Substitutions in a nanobody designed against the toxin RelE

The target is the addiction module toxin RelE from Bacillota, or possibly one domain of it. The site combines an N-terminal strand, neighboring helices with hydrophobic side chains, and loops bearing charged residues.

Target sequence: MNKITFESYKRKNGHDEFIEWIQKLPKKDSAKLLRIIKETEVNGMLVAQRLKWVKKIDTNLYELRSKVGSNIQRAIYFHVVNGRYVITHGFTKKNAKTPLHEIEHAKEIRKEWYNHEN

The binder is a 124-residue nanobody, numbered sequentially along its chain.

Starting sequence: QVQLQESGGGLVQAGGSLRLSCTVSGRTFSTLVMGWFRQAAGKGREFVAAMNLLSGDTYHTDSVKGRFTISKDSAKNTMYLQMNSLKPEDTAVYYCAHAKGLTGDPYNPDSYNWGQGTQVTVSS

All structures and outcomes here are computed predictions, and none comes from an experiment.

At the start, CDR1 of the binder forms a salt bridge from Arg27 to target Glu117 and a hydrogen bond from Ser30 to target Asp16. Its Phe29 lies against target Glu7, and its Leu32 against target Ile19 and Leu34. In CDR2, Leu54 meets target Ile22 and Gln23. In CDR3, Leu102 pairs its backbone with that of target Phe6, and Thr103 hydrogen-bonds to target Glu41. Every substitution is made in the binder and compared with the parent sequence, the best design up to that point.

Trial 1 puts asparagine in place of Ser30 and tryptophan in place of Leu32, and is predicted to impair binding. Ser30 bonds to target Asp16, while Leu32 covers target Ile19 and Leu34. Both replacements are larger and may crowd the interface, but the variant has no reliable pose in which to check. The parent sequence stays.

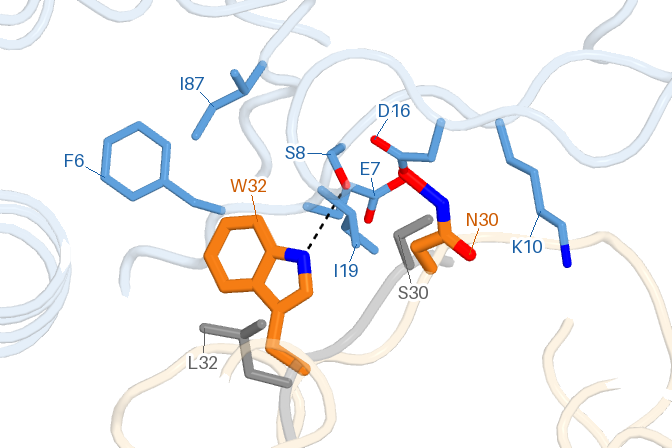
Asparagine in place of Ser30 and tryptophan in place of Leu32 near target Lys10, Asp16 and Ile19, with old side chains gray, new ones orange and target residues blue. Each close-up shows one of several predicted models, with close polar atoms joined by dashes; the text follows the consensus of the predictions, so the two can differ.

Trial 2, with isoleucine in place of Ser30 and tyrosine in place of Ser111, gives a large predicted loss. Isoleucine has no hydroxyl to offer target Asp16, whereas Ser111 only grazes target Lys3 in the parent. That casts more suspicion on position 30, though the variant cannot be placed with confidence. Neither substitution is kept.

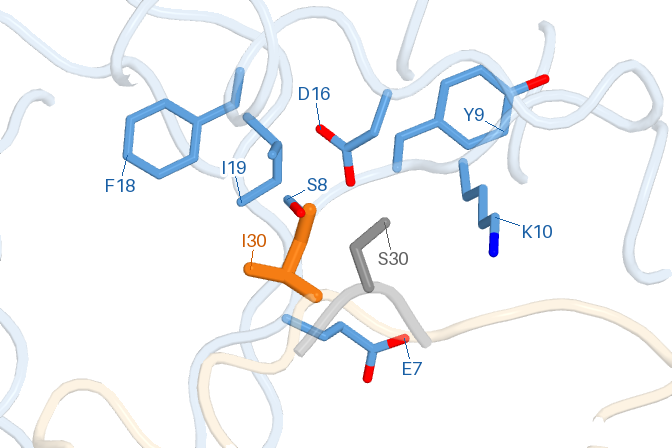
Isoleucine in place of Ser30 near target Asp16, Phe18 and Ile19, with the variant laid onto the parent's pose.

Trial 3 places arginine in place of Phe29 and phenylalanine in place of Thr103, and the modelled interaction gets much stronger. Arg29 still lies against target Glu7 and adds a salt bridge to it, despite the like charge of target Arg84 nearby. Phe103 trades the hydrogen bond to target Glu41 for packing on Leu34, Ile37 and Lys38, a helical face whose aliphatic surface plausibly suits a ring. Elsewhere, binder Thr28 gains hydrogen bonds to target Lys10, and binder Leu102 leaves target Phe18. Both substitutions enter the parent sequence.

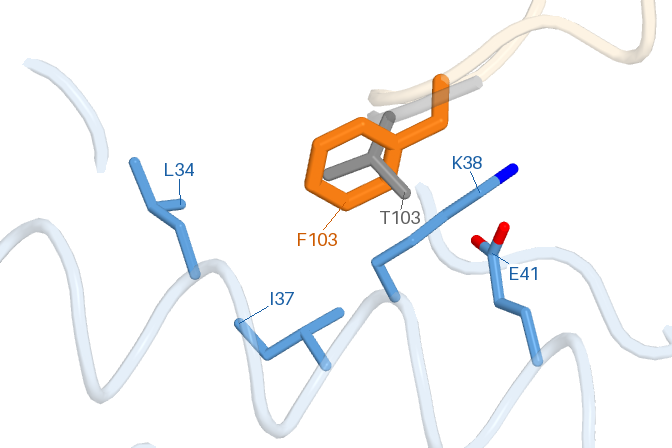
Phenylalanine in place of Thr103 beside target Leu34, Ile37, Lys38 and Glu41.

In trial 4, valine in place of Leu32 with tryptophan in place of Leu53 is computed to be strongly unfavorable. The shorter Val32 loses target Leu34 and only brushes Ile19. Position 53 has no lasting target contact with either side chain. Binder Leu54 and Leu102 gain some packing, but the Thr28 bonds to target Lys10 and the Arg29 salt bridge disappear, suggesting that CDR1 has shifted. The pair is dropped.

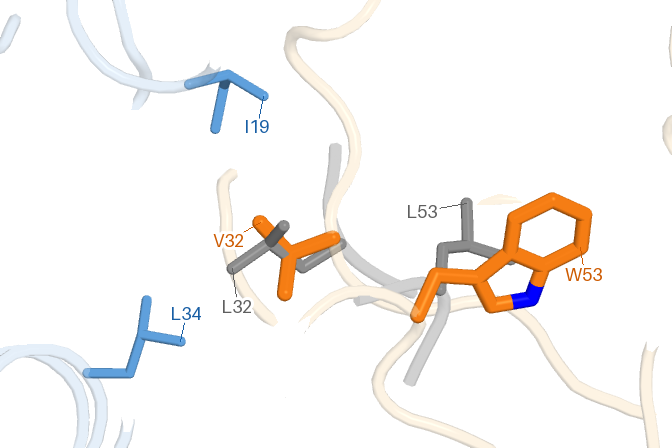
Valine in place of Leu32 and tryptophan in place of Leu53, with target Ile19 and Leu34.

Trial 5 combines phenylalanine in place of Thr28 with proline in place of Ala99, for a predicted gain. The contacts do not explain it. Phe28 keeps the backbone hydrogen bond to target Lys10 but gives up the side-chain one, and position 99 stays clear of the target. Proline might stiffen the base of CDR3. Both are carried forward.

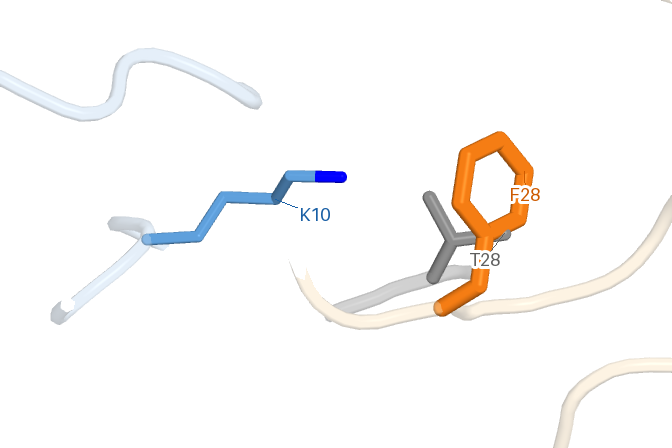
Phenylalanine in place of Thr28 beside target Lys10.

With glycine in place of Ser30 and glutamine in place of Phe103 in trial 6, the modelled interaction gets much weaker. Glycine removes the hydroxyl that bonds to target Asp16, and glutamine removes the ring that covers target Leu34, Ile37 and Lys38. No dependable pose emerges, and either change could be responsible. The parent sequence is retained.

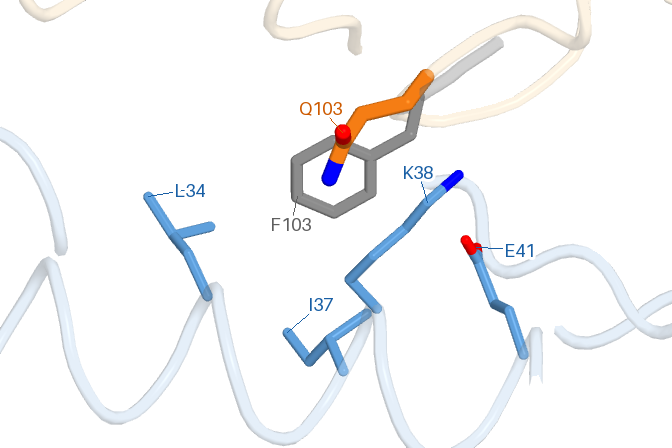
Glutamine in place of Phe103 with target Leu34, Ile37, Lys38 and Glu41.

Trial 7 tests valine in place of Leu32 alone and is predicted to improve binding. Leucine here touches target Ile19 and Leu34, while valine touches only Leu34, so added contact is not the reason. A compact side chain may simply fit more easily. The result points to Trp53 as the likelier problem in trial 4, although the parent has changed since then. Val32 is kept.

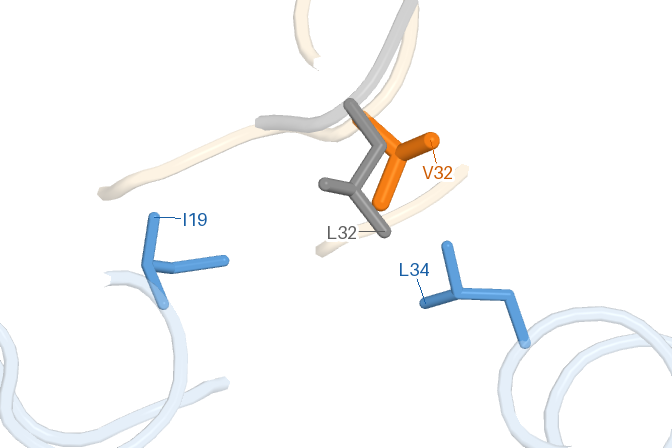
Valine in place of Leu32 near target Ile19 and Leu34.

In trial 8, phenylalanine in place of Gly101 leaves predicted binding about the same. Glycine skims the target strand from Thr5 to Glu7, and the ring now rests on Thr5 and Glu7. A salt bridge also appears between binder Asp57 and target Lys27. Covering polar strand residues with a ring apparently earns little, and Gly101 stays.

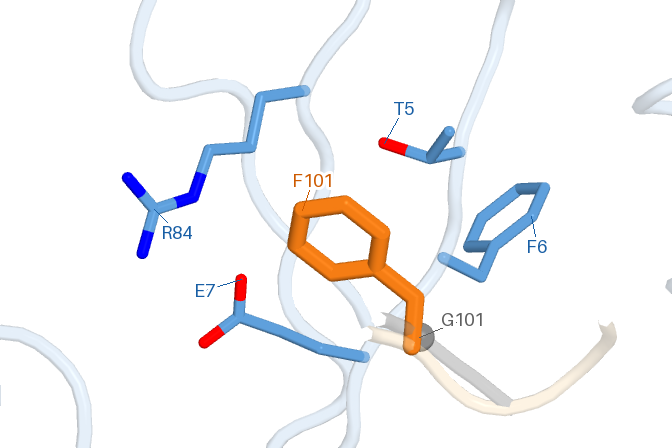
Phenylalanine in place of Gly101 near target Thr5, Phe6, Glu7 and Arg84.

Trial 9 restores threonine in place of Phe103, and the predicted loss is large. The hydrogen bond to target Glu41 returns, but the packing on Leu34, Ile37 and Lys38 goes. Contacts gained from binder Asp57 to target Lys27 and from binder Leu102 to target Phe18 do not compensate. This single reversal shows that Phe103 matters in its own right, probably by burying nonpolar surface. It remains in the parent sequence.

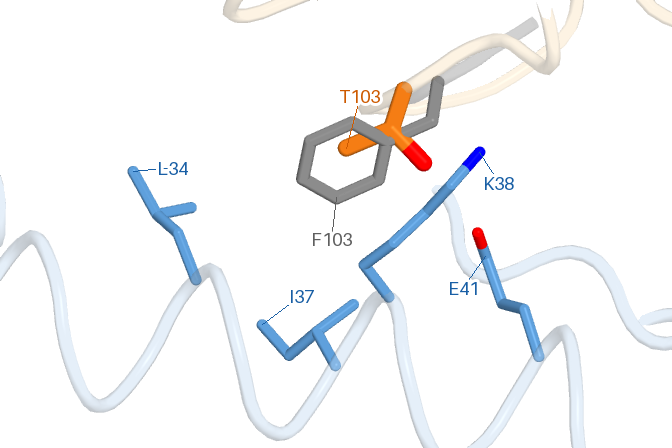
Threonine in place of Phe103 beside target Leu34, Ile37, Lys38 and Glu41.

Trial 10 has phenylalanine in place of Arg27 and serine in place of Leu54, and is predicted to impair binding greatly. The salt bridge to target Glu117 is lost, and the ring hardly reaches target Lys10. Serine is too short to keep leucine's packing on target Gln23. With two contacts given up together, the cost cannot be divided. Both substitutions are discarded.

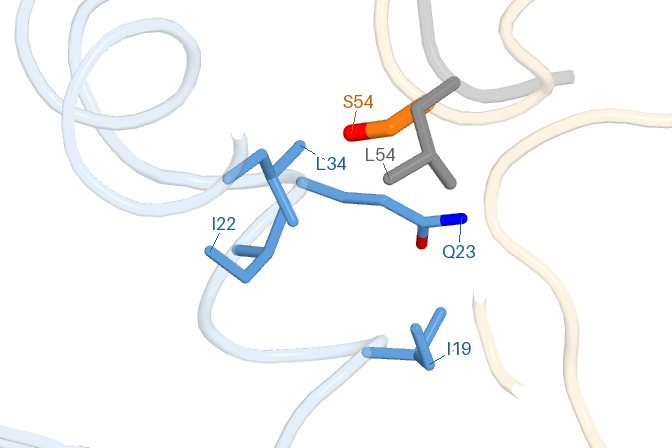
Serine in place of Leu54 near target Ile19, Ile22, Gln23 and Leu34.

Trial 11 returns threonine in place of Phe28 and is computed to be roughly neutral. Both residues make the backbone hydrogen bond to target Lys10, and threonine's additional bond brings no evident benefit. The side chain seems to matter little here, which suggests that Pro99 supplied the gain in trial 5. Phe28 stays.

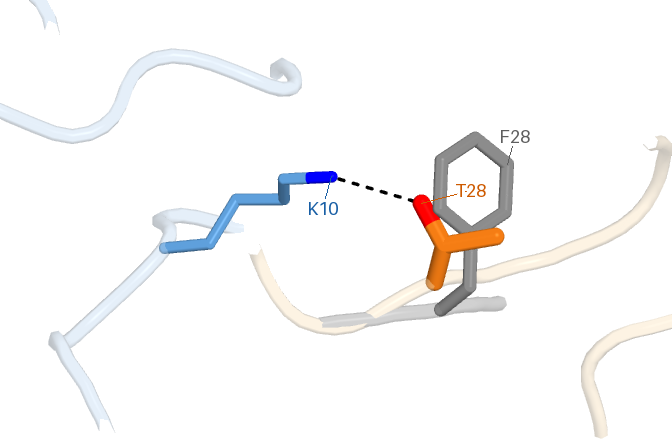
Threonine in place of Phe28 beside target Lys10.

In trial 12, tryptophan in place of Leu54 makes the modelled interaction weaker. Leucine rests on target Gln23 alone, whereas the indole also reaches Ile19, Ile22 and Leu34. Wider contact is therefore not enough, perhaps because a broad, rigid ring fits awkwardly against these helices. Leu54 is retained.

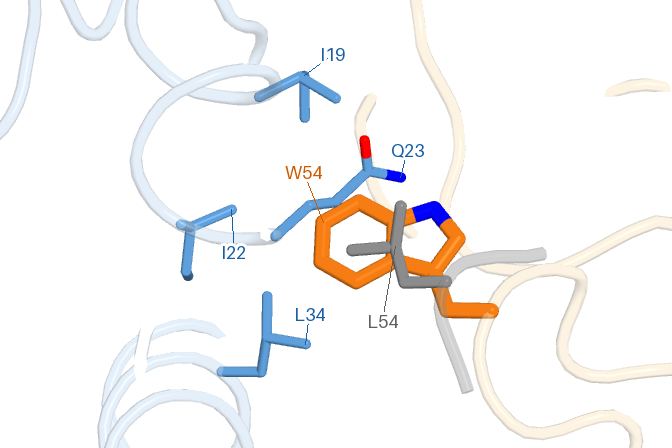
Tryptophan in place of Leu54 among target Ile19, Ile22, Gln23 and Leu34.

Trial 13 pairs tyrosine in place of Arg29 with phenylalanine in place of Leu54 and is computed to be unfavorable. Tyr29 still lies on target Glu7 and avoids the like charge of Arg84, but cannot form the salt bridge. Phe54 reaches the same residues as tryptophan, and binder Leu102 picks up target Ile37. Either the missing charge or the ring at position 54 could account for the loss. The parent sequence stands.

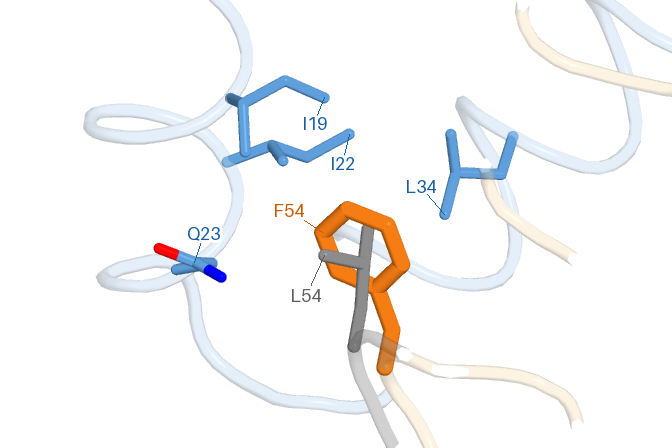
Phenylalanine in place of Leu54 among target Ile19, Ile22, Gln23 and Leu34.

For trial 14, asparagine in place of Ser30 and glutamate in place of Leu54 bring a large predicted loss. The variant has no trustworthy pose. Asparagine may fail to reproduce serine's short bond to target Asp16, and glutamate would bring a charge toward the largely hydrophobic patch beside target Gln23. Neither is adopted.

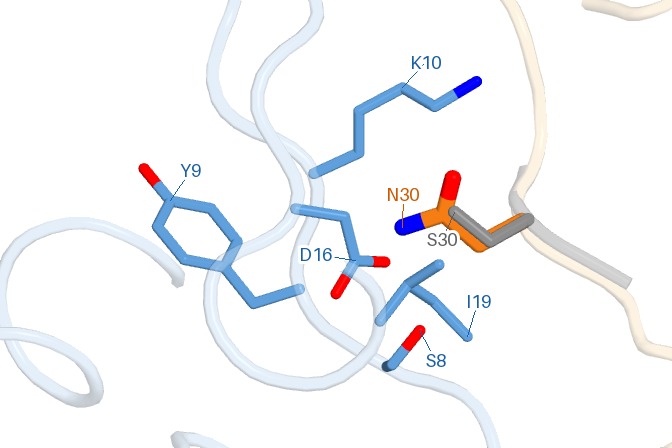
Asparagine in place of Ser30 near target Lys10, Asp16 and Ile19, with the variant laid onto the parent's pose.

Trial 15 introduces isoleucine in place of Leu54 and tyrosine in place of Asp105, and the modelled interaction gets stronger. Ile54 extends from target Gln23 to Ile19, Ile22 and Leu34, as the aromatic residues did but with less bulk. Position 105 gives up a salt bridge to target Lys3. Tyrosine instead lies on target Lys38 and Val42 and hydrogen-bonds to Glu41, using both its ring and its polar character on the helix that binder Phe103 contacts. Either substitution may contribute, and both join the parent sequence.

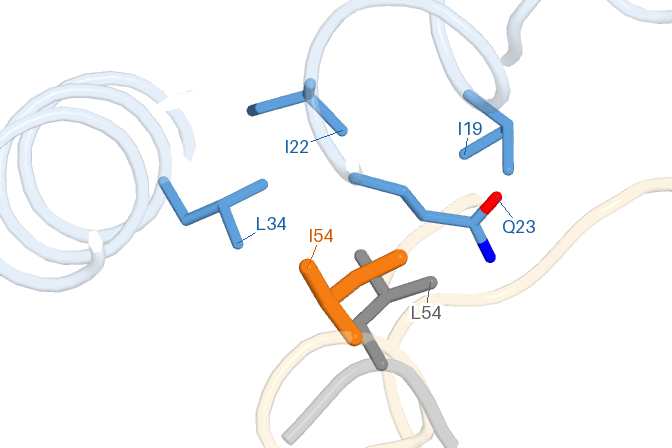
Isoleucine in place of Leu54 among target Ile19, Ile22, Gln23 and Leu34.

Trial 16, glutamine in place of Phe103 on its own, is computed to be strongly unfavorable. Glutamine bonds to the backbone of target Leu34 and still touches Lys38, but no longer packs against Leu34 or Ile37. Binder Ile54 also loses target Ile19 and Leu34, while binder Leu102 regains target Phe18. As with threonine, a hydrogen bond appears to be a poor exchange for hydrophobic cover. Phe103 stays.

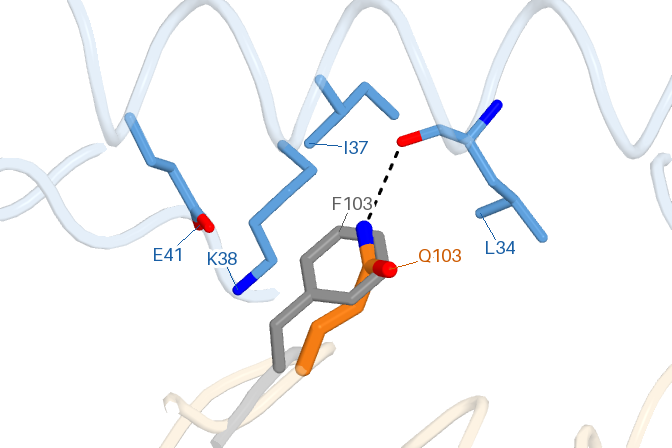
Glutamine in place of Phe103 beside target Leu34, Ile37, Lys38 and Glu41.

In trial 17, asparagine in place of Arg29 with arginine in place of Phe103 is predicted to impair binding severely. The pose is too uncertain to read. Asparagine cannot form the salt bridge to target Glu7, and arginine would put a positive charge by target Lys38 and the hydrophobic Leu34 and Ile37. The parent sequence is unchanged.

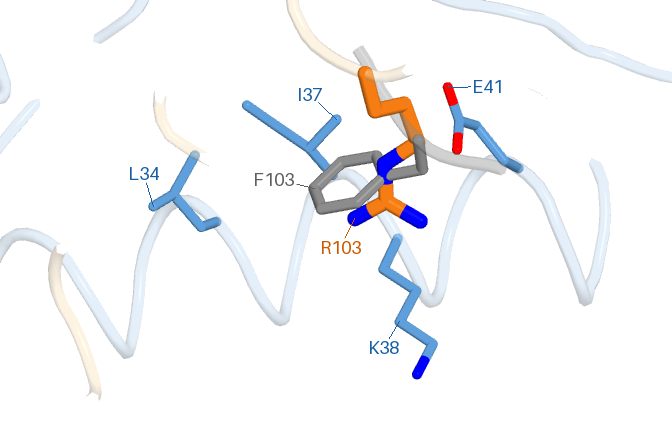
Arginine in place of Phe103 with target Leu34, Ile37, Lys38 and Glu41.

Trial 18 puts glycine in place of Asp57 and serine in place of Leu102, and the modelled interaction gets far weaker. In the parent, Asp57 only brushes target Lys27, while Leu102 bonds to the backbone of target Phe6 and packs on Phe6 and Glu7. Serine could in principle keep the backbone bond, so lost packing is the likelier cause, but there is no reliable pose to confirm it. Both are rejected.

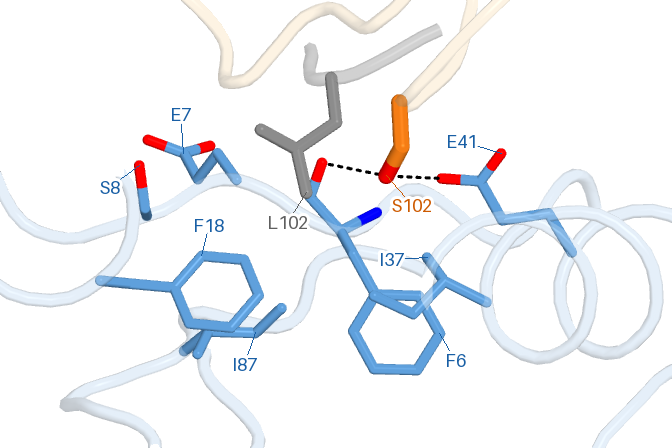
Serine in place of Leu102 near target Phe6, Glu7, Phe18 and Ile37.

The best design overall comes from trial 15 and shows a large predicted gain over the start, with a confidently modelled interface. It carries the substitutions to Phe28, Arg29, Val32, Ile54, Pro99, Phe103 and Tyr105. Its Arg27 now hydrogen-bonds to target Asn118.

Final sequence: QVQLQESGGGLVQAGGSLRLSCTVSGRFRSTVVMGWFRQAAGKGREFVAAMNLISGDTYHTDSVKGRFTISKDSAKNTMYLQMNSLKPEDTAVYYCAHPKGLFGYPYNPDSYNWGQGTQVTVSS

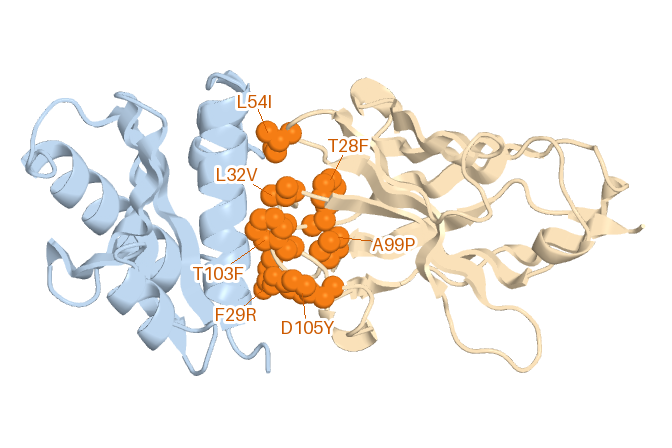
The whole final complex, with the target pale blue, the binder pale orange and side chains that differ from the start as orange spheres.

The predictions most clearly favor a large hydrophobic side chain, phenylalanine, at binder position 103, over target Leu34, Ile37 and Lys38. They also favor valine at binder position 32, against target Leu34. With evidence only from paired substitutions, they support tyrosine at 105 for target Lys38, Glu41 and Val42, and isoleucine at 54 for the patch around target Ile19 and Ile22. On the same footing, they favor arginine at 29 opposite target Glu7, serine at 30 for target Asp16, arginine at 27 near the target's C-terminus, and leucine at 102 along target Phe6. Binder position 28 accepts threonine or phenylalanine, since its backbone holds target Lys10, and proline at 99 probably helps indirectly.

The predictions argue against polar residues at binder position 103 and tryptophan at 54. Less directly, they discourage other aromatic or polar residues at 54, tryptophan at 32 or 53, and any tested replacement of Ser30. Across the site, they favor a side chain that matches the local shape and polarity over one that merely touches more of the target.